# Recognizing a loop, a strand and a helix on a bacterial phosphatase

A protein surface that mixes hydrophobic side chains with backbone polar groups poses two problems at once. A partner has to cover the greasy parts closely, yet supply hydrogen bonds to any backbone it shields from water. Here that surface belongs to a dual specificity protein phosphatase family protein from Bacillales, and the partner is a helical minibinder of 67 residues. All structures and effects on binding described here are computed, and none has been measured.

Target sequence: MNIVEMIPHQLYIGGKIKNSDLEFIYNHITAIINLRTEPDLLPFNFNQIVMVWTPLTISSTPGVNWTIKMTKLISRLIDSKHIVFLHDTIGIQRLGFVITAFYMYRFNLTRDQALALIRQKKSNINPPENYMNLLLEFEATLQRS

Starting binder: MIEKYTIKQLAQQVLSAYMMHGLDSKTFEEFFAELVKAFKEQGRDGDDAEILAAEVMKALKELMKQQ

Predicted complex (target, then binder):
Amino acid sequence: MNIVEMIPHQLYIGGKIKNSDLEFIYNHITAIINLRTEPDLLPFNFNQIVMVWTPLTISSTPGVNWTIKMTKLISRLIDSKHIVFLHDTIGIQRLGFVITAFYMYRFNLTRDQALALIRQKKSNINPPENYMNLLLEFEATLQRS
Amino acid sequence: MIEKYTIKQLAQQVLSAYMMHGLDSKTFEEFFAELVKAFKEQGRDGDDAEILAAEVMKALKELMKQQ
């Protein structure tokens, strides 16, 4: 199973959904956030899961406003008692950006503090360089608030 | 015939992508193309994939009417 528990009963991360993941998702996940450029096609018996598709590309960043919206969305889902699965294709790059931004927002951390904590649980998390620069811009925005 | 829930869930996914990326994001033609690609990845031939993608886009337009 290629699903990593980040926050018990609240937040899980991984790559593209595989058949080996379906039992866990069916039994434990209530909301999916998909960062892949393709939508998720799940079996019909998963129709009760909140399905959020917010595609990202490696080559370009979505900007600070998108980052704010996404971190607030994840927080709102968790605060509403959803169990969230956040994923991209491989579970390293775009996912690395989003989970880092979320930790910065949720736990009031710098980019590097957030990455260090996240890497304790999934050591290969590695946002691309353009996304690393966006995280610094996001950090500055959070400090101004 | 594809399940009714799958069509509706895909329409909701496209709507969420549209809402999160703003008014200057992907065109409906680009969303249609990504849906066709996704159905082909699941083993559908091109004609079936296009029919299914068109059904998703129709359901999306109905969701958008509901405000």
């Amino acid at each position: 199973m290629n699903i990593v528990e980040m926050i018990p009963h609240q937040l899980y991360i991984g790559g593209k959904i595989k058949n080996s993941d379906l039992e866990f998702i069916y039994n434990h996940i209530t909301a999916i956030i998909n960062l892949r450029t393709e939508p998720d096609l799940l079996p019909f018996n998963f129709n009760q899961i909140v399905m959020v598709w917010t595609p990202l590309t490696i080559s370009s960043t979505p900007g600070v406003n998108w980052t704010i919206k996404m971190t607030k969305l994840i927080s709102r889902l968790i605060d509403s008692k959803h169990i969230v699965f956040l994923h991209d294709t491989i579970g390293i790059q775009r996912l690395g950006f989003v989970i880092t931004a979320f930790y910065m927002y949720r736990f009031n951390l710098t980019r590097d503090q957030a990455l260090a904590l996240i890497r304790q649980k999934k050591s290969n998390i590695n946002p691309p360089e353009n996304y690393m620069n966006l995280l610094l811009e996001f950090e500055a925005t959070l400090q101004r608030s | 015939m594809i399940e009714k829930y799958t069509i509706k869930q895909l329409a909701q996914q496209v709507l969420s992508a549209y809402m999160m990326h703003g008014l200057d994001s992907k065109t409906f033609e680009e969303f249609f193309a990504e849906l066709v690609k996704a159905f082909k990845e699941q083993g559908r031939d091109g004609d079936d994939a296009e029919i299914l993608a068109a059904e998703v886009m129709k359901a999306l337009k109905e969701l958008m009417k509901q405000q």

At the outset, the binder's first helix runs from the target's loop around Leu41 and Phe44, along the strand carrying Met51 and Trp53, to the helix bearing Trp66, Lys69 and Met70. The binder's second helix lies by the target's Glu38, Pro39 and Trp53. Every swap is made in the binder, and each variant is compared with the parent sequence, the best design up to that point.

## The second helix and the target's loop

Phe31 to Tyr scores above the starting design and is kept. Both rings rest against the target's Trp53, so the aromatic contact survives the added hydroxyl. Elsewhere, the backbone of binder Met19 gains a hydrogen bond to the target's Lys69. A small adjustment in seating may explain the gain, since the contacts at position 31 do not.

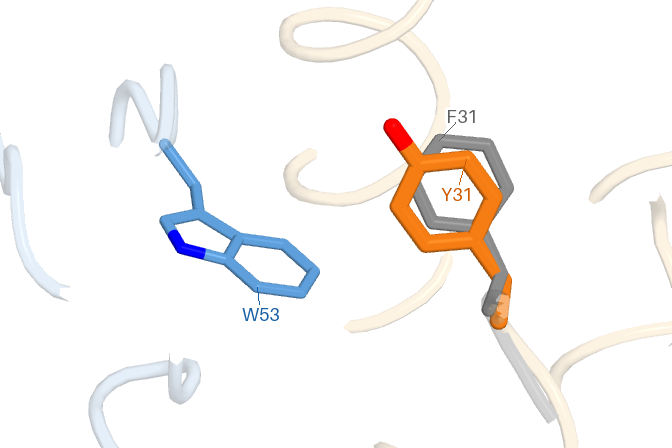
Phe31 to Tyr beside the target's Trp53, with the old side chain gray, the new one orange and target residues blue. Dashes in these pictures mark polar contacts in a single prediction; the text follows the consensus of the predictions, so the two can differ.

With Tyr5 to Arg, Leu35 to His and Ala38 to Gly, the score falls far below the parent's. No reliable complex is predicted. In the parent, Tyr5 touches the target's Asn47 and bonds to its backbone, Leu35 grazes target Pro39, and Ala38 meets target Pro39 and Leu41. Glycine removes a methyl group and tends to loosen a helix, though any of the swaps could be responsible.

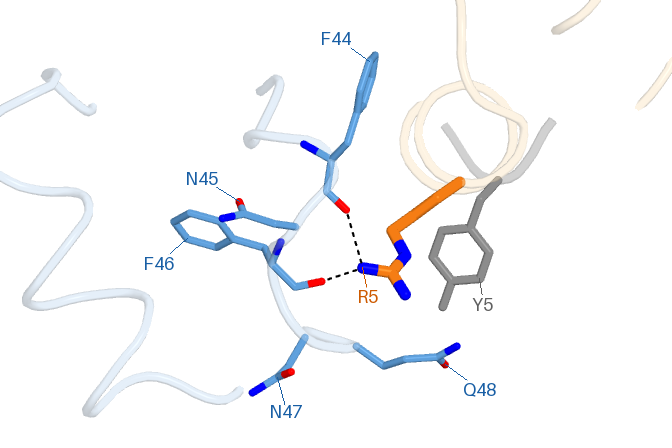
Tyr5 to Arg near the target's Phe44, Phe46 and Asn47.

## The first helix against the target's strand and helix

The variant combining Ser16 to Asn, His21 to Phe and Glu30 to Arg scores far above the parent and takes its place. The binder shifts its pose. His21 had hydrogen bonded to the target's Thr54 and Pro55; Phe21 instead nestles among target Thr54, Trp66, Lys69, Met70 and Leu73, a largely nonpolar setting that suits a phenyl ring.

Asn16 bonds to the backbone of target Met51, where serine had used that of Trp53. Arg30 reaches the backbone of target Pro55, while the glutamate had no stable partner. Each change is chemically plausible, but their shares of the gain cannot be separated.

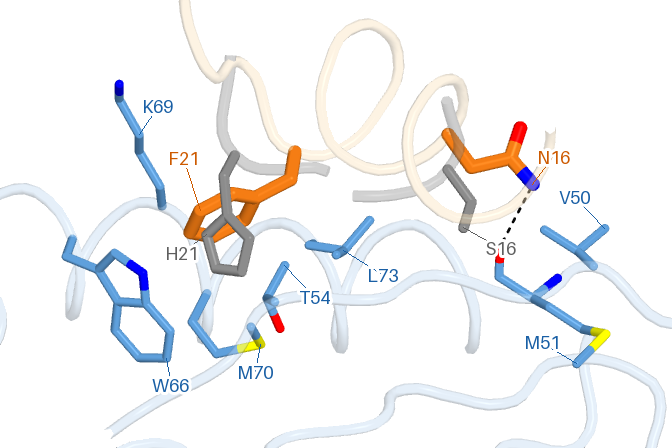
His21 to Phe and Ser16 to Asn, with the old binder laid onto the new pose, near target Met51, Trp66, Met70 and Leu73.

Val14 to Phe, Ala17 to Phe and Glu34 to Leu together score far below the parent. Phe14 loses the contact valine made with the target's Trp53. Ala17 only skimmed the target's strand, whereas Phe17 presses on target Thr54. Leu34 keeps target Thr37 and Trp53 and adds Pro55. Binder Gln13 and Met20 lose hydrogen bonds, suggesting that the added rings push the first helix out of position.

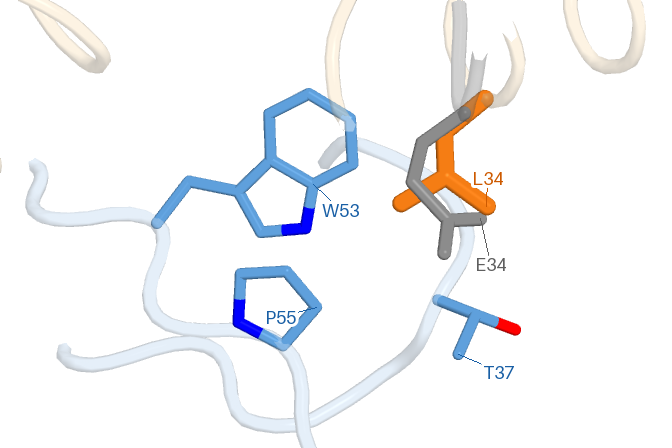
Glu34 to Leu beside the target's Thr37, Trp53 and Pro55.

A variant carrying Leu10 to Met, Ala17 to Glu and Phe21 to Trp also lands far below the parent. Its placement on the target is uncertain. The parent's Leu10 covers target Pro39 and Leu41, and its Ala17 faces the strand, where a carboxylate might be poorly solvated. Tryptophan may also be too large for the space Phe21 occupies.

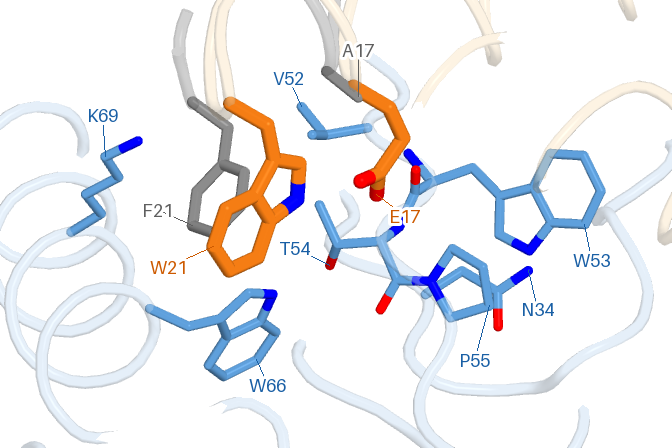
Phe21 to Trp and Ala17 to Glu, with the variant laid onto the parent's pose, near target Trp53, Thr54, Trp66 and Lys69.

Asn16 to Thr, Phe21 to Trp and Arg30 to Asn give a score far below the parent's. The pose moves, and Trp21 lies against the target's Leu56, Pro62 and Trp66 and bonds to the Pro55 backbone, leaving Met70 and Leu73 behind. Thr16 bonds to the backbone of target Trp53 instead of Met51, and Asn30 has no lasting contact. The new contacts apparently fail to repay those surrendered.

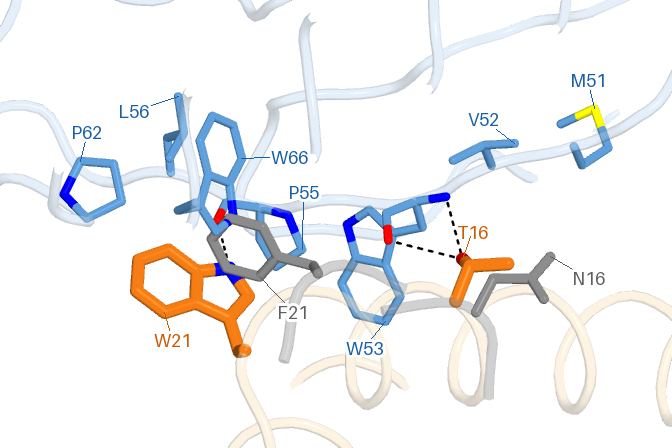
Phe21 to Trp and Asn16 to Thr, with the old binder laid onto the new pose, near target Trp53, Pro55, Pro62 and Trp66.

## Along the target's loop and strand

Tyr5 to Glu, Gln9 to Arg and Gln12 to Asn score below the parent. Glu5 still touches the target's Phe44, though without an aromatic ring, and position 12 stays at the fringe of target Met51. Arg9 extends the hydrogen bonding from the backbone of target Leu42 to Pro43 and Phe44, but gives up glutamine's packing on Leu42 and Met51. Extra hydrogen bonds do not ensure a better score.

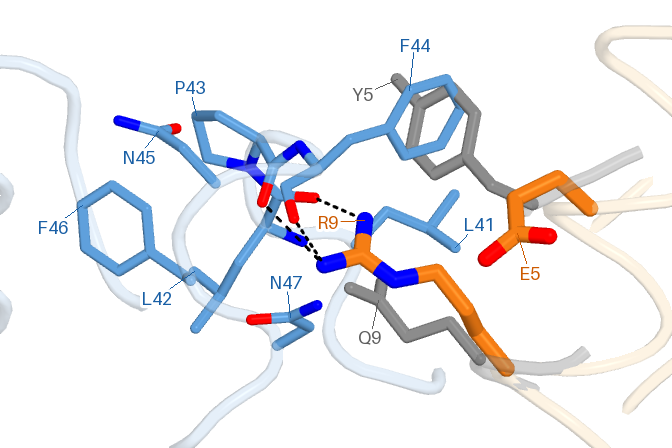
Gln9 to Arg and Tyr5 to Glu along the target's loop from Leu41 to Asn47.

The combination of Tyr5 to Leu, Gln12 to Met and Arg30 to Lys falls far below the parent. Leu5 loses hold of the target's Phe44, Lys30 lets go of target Pro55, and Met12 only brushes target Met51, as glutamine did. Binder Tyr31 also loses a bond to the backbone of target Trp53. Preserving hydrophobicity or charge evidently need not preserve a contact.

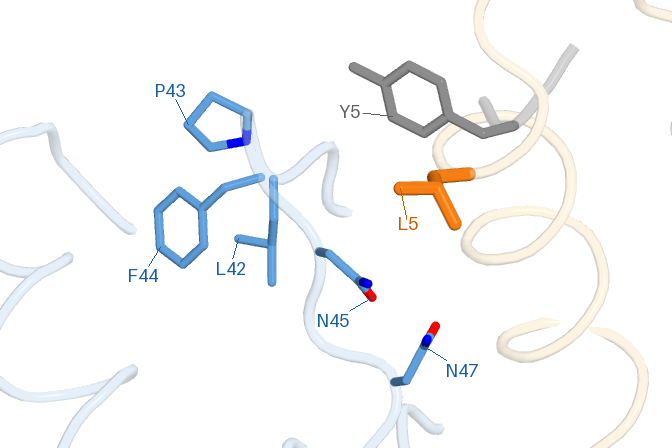
Tyr5 to Leu near the target's Pro43 and Phe44.

Far below the parent, too, is the variant with Asn16 to Ile, Glu34 to Ile and Leu35 to Tyr. It yields no dependable pose. Isoleucine cannot reproduce the side-chain hydrogen bond from Asn16 to the target's Met51 backbone. The parent's Glu34 and Leu35 both adjoin target Trp53, where a branched isoleucine and a bulky tyrosine might fit badly.

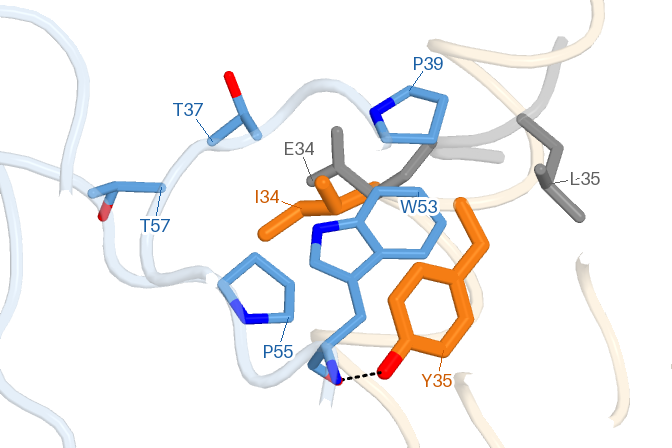
Glu34 to Ile and Leu35 to Tyr near the target's Thr37, Pro39 and Trp53.

## Around the target's Leu73 and Glu38

Met20 to Ala, Ala38 to Ser and Gly46 to Lys score above the parent, and all are carried forward. Ala20 keeps the target's Leu73 but gives up contacts with target Val50 and Arg76. A backbone hydrogen bond to target Lys69 passes from binder Gly22 to Phe21. Ser38 touches target Pro39 more lightly than alanine did, and position 46 remains away from the target. The contacts leave the gain unexplained; replacing glycine may steady the binder's third helix.

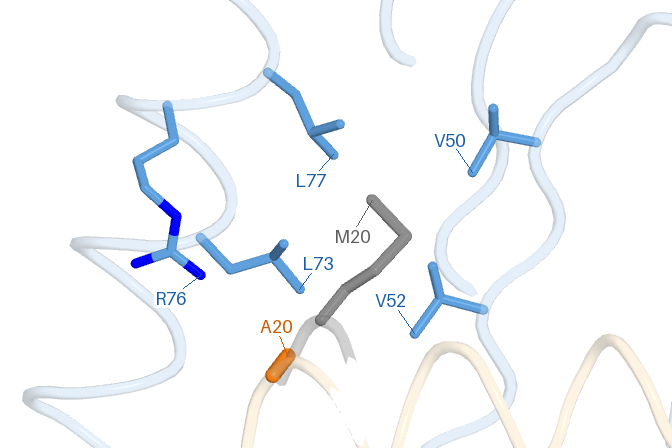
Met20 to Ala near the target's Val50, Leu73 and Arg76.

Tyr5 to His, Gln13 to Tyr and Phe21 to Met drop the score far below the parent's. His5 stays on the target's Phe44. Tyr13 retains target Met51 but forfeits hydrogen bonds to the Asp40 and Trp53 backbones, while Met21 no longer reaches target Thr54 or Leu73. Binder Gln9 also loses its contacts with target Leu42 and Met51, so the cost is probably spread along the helix.

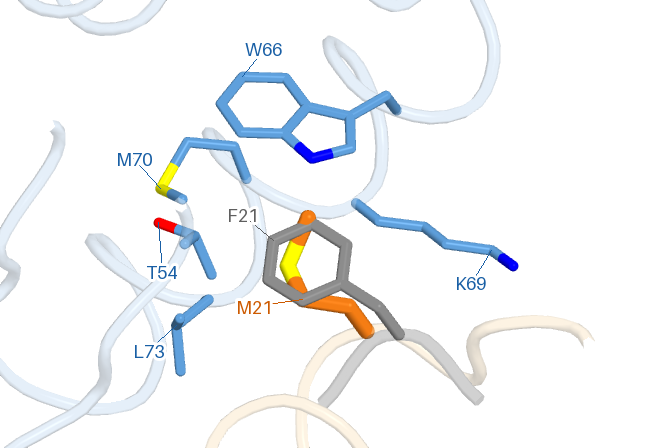
Phe21 to Met among the target's Thr54, Trp66, Lys69, Met70 and Leu73.

On its own, Glu41 to Met scores about level with the parent and is not retained. Methionine replaces a like-charge encounter with the target's Glu38 by simple packing. That repulsion seems to cost little, perhaps because water screens it.

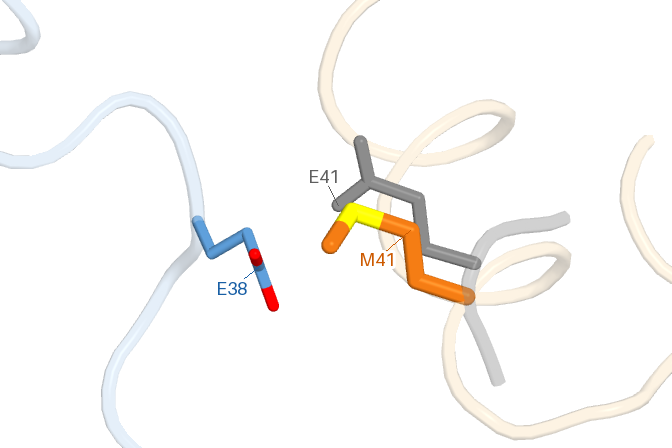
Glu41 to Met beside the target's Glu38.

Gln9 to Asp, Ala17 to Glu and Glu41 to Arg score far below the parent. The prediction settles on no credible complex. Arginine could in principle pair with the target's Glu38, but aspartate cannot donate a side-chain hydrogen bond to the backbone of target Leu42 as glutamine can. Glu17 again puts a charge where alanine faced the strand.

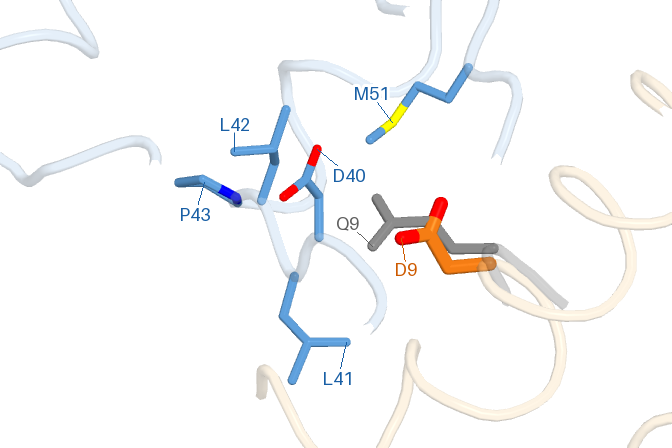
Gln9 to Asp near the target's Asp40, Leu42 and Met51.

## The target's Leu41, Trp53 and Met51

The swaps Thr6 to Ile, Glu34 to Leu and Lys65 to Arg score above the parent and are adopted. Ile6 rests on the target's Leu41, which threonine hardly reached. Leu34 spans target Thr37, Trp53 and Pro55, whereas glutamate met only Trp53 in this parent. Position 65 makes no stable contact with either side chain. Fuller nonpolar coverage is the likely benefit, which suggests that the earlier variant containing Leu34 suffered from its phenylalanines.

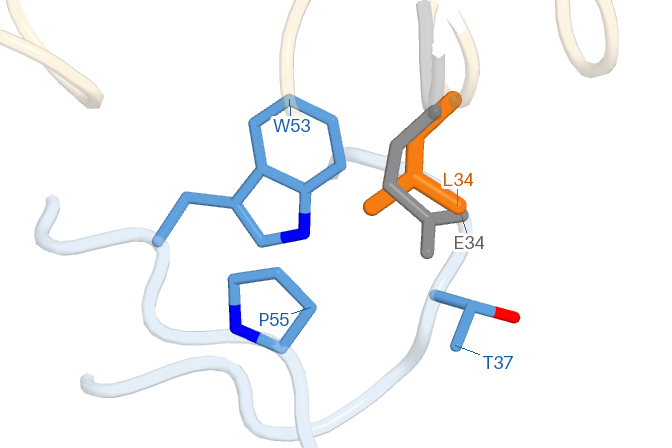
Glu34 to Leu against the target's Thr37, Trp53 and Pro55.

Ala20 to Gly, Leu34 to Ala and Leu35 to Ala leave the score far below the parent's. No trustworthy pose emerges. The swaps strip carbon from residues that cover the target's Leu73 and Trp53, and glycine may weaken the first helix as well.

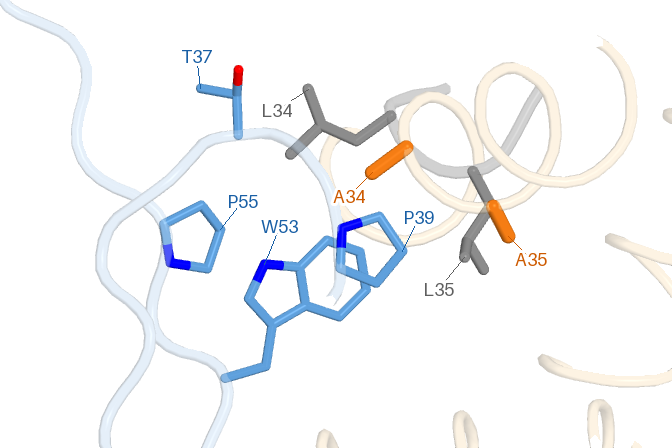
Leu34 to Ala and Leu35 to Ala near the target's Trp53 and Pro55.

Gln12 to Asn, Lys26 to Arg and Lys58 to Ala roughly match the parent's score, so the parent stays. Position 12 still only skims the target's Met51, and the other positions have no lasting target contact before or after.

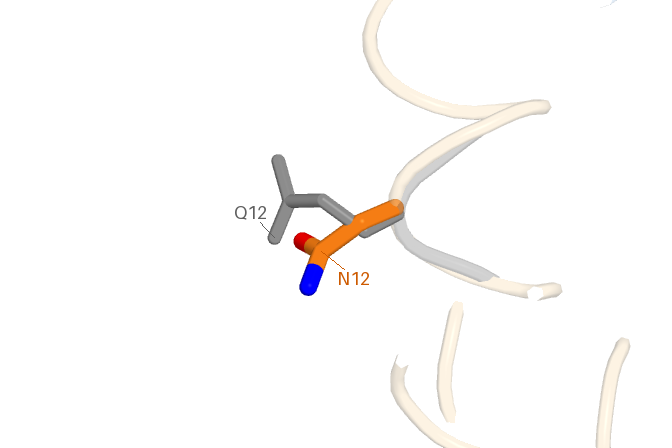
Gln12 to Asn, with no target residue close enough to be drawn.

## What the site asks of a binder

The best design scores far above the start and has a confidently predicted interface. It carries Ile6, Asn16, Ala20, Phe21, Arg30, Tyr31, Leu34, Ser38, Lys46 and Arg65.

Final binder: MIEKYIIKQLAQQVLNAYMAFGLDSKTFERYFALLVKSFKEQGRDKDDAEILAAEVMKALKELMRQQ

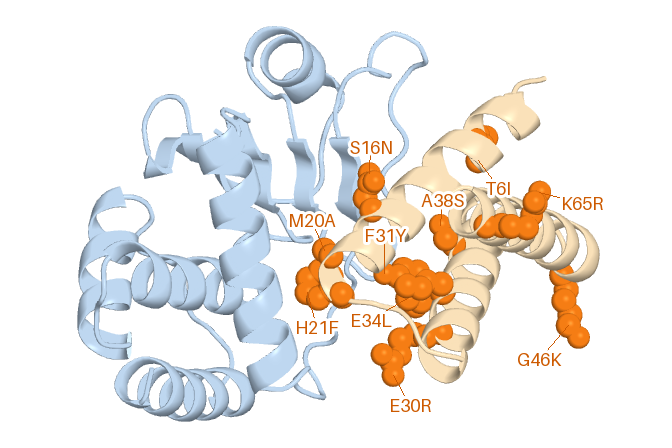
The final complex, with the target pale blue, the binder pale orange and side chains that differ from the start as orange spheres.

The predictions favor closely fitted hydrophobic groups: Phe21 among the target's Trp66, Met70 and Leu73; Val14, Tyr31, Leu34 and Leu35 around target Trp53; and Ile6 and Leu10 on target Leu41. They also favor neutral hydrogen-bonding residues along the target's backbone, namely Tyr5, Gln9, Gln13 and Asn16, with Tyr31 serving both roles. Alanine suffices at binder positions 17 and 20, and positions 12, 26, 41 and 58 appear tolerant.

Most of these preferences are inferred from grouped swaps. With that caution, the predictions argue against bulk or charge at binder position 17, a charge at 9, tryptophan or methionine at 21, glycine in the contacting helices, and trimming the leucines that cover the target's Trp53.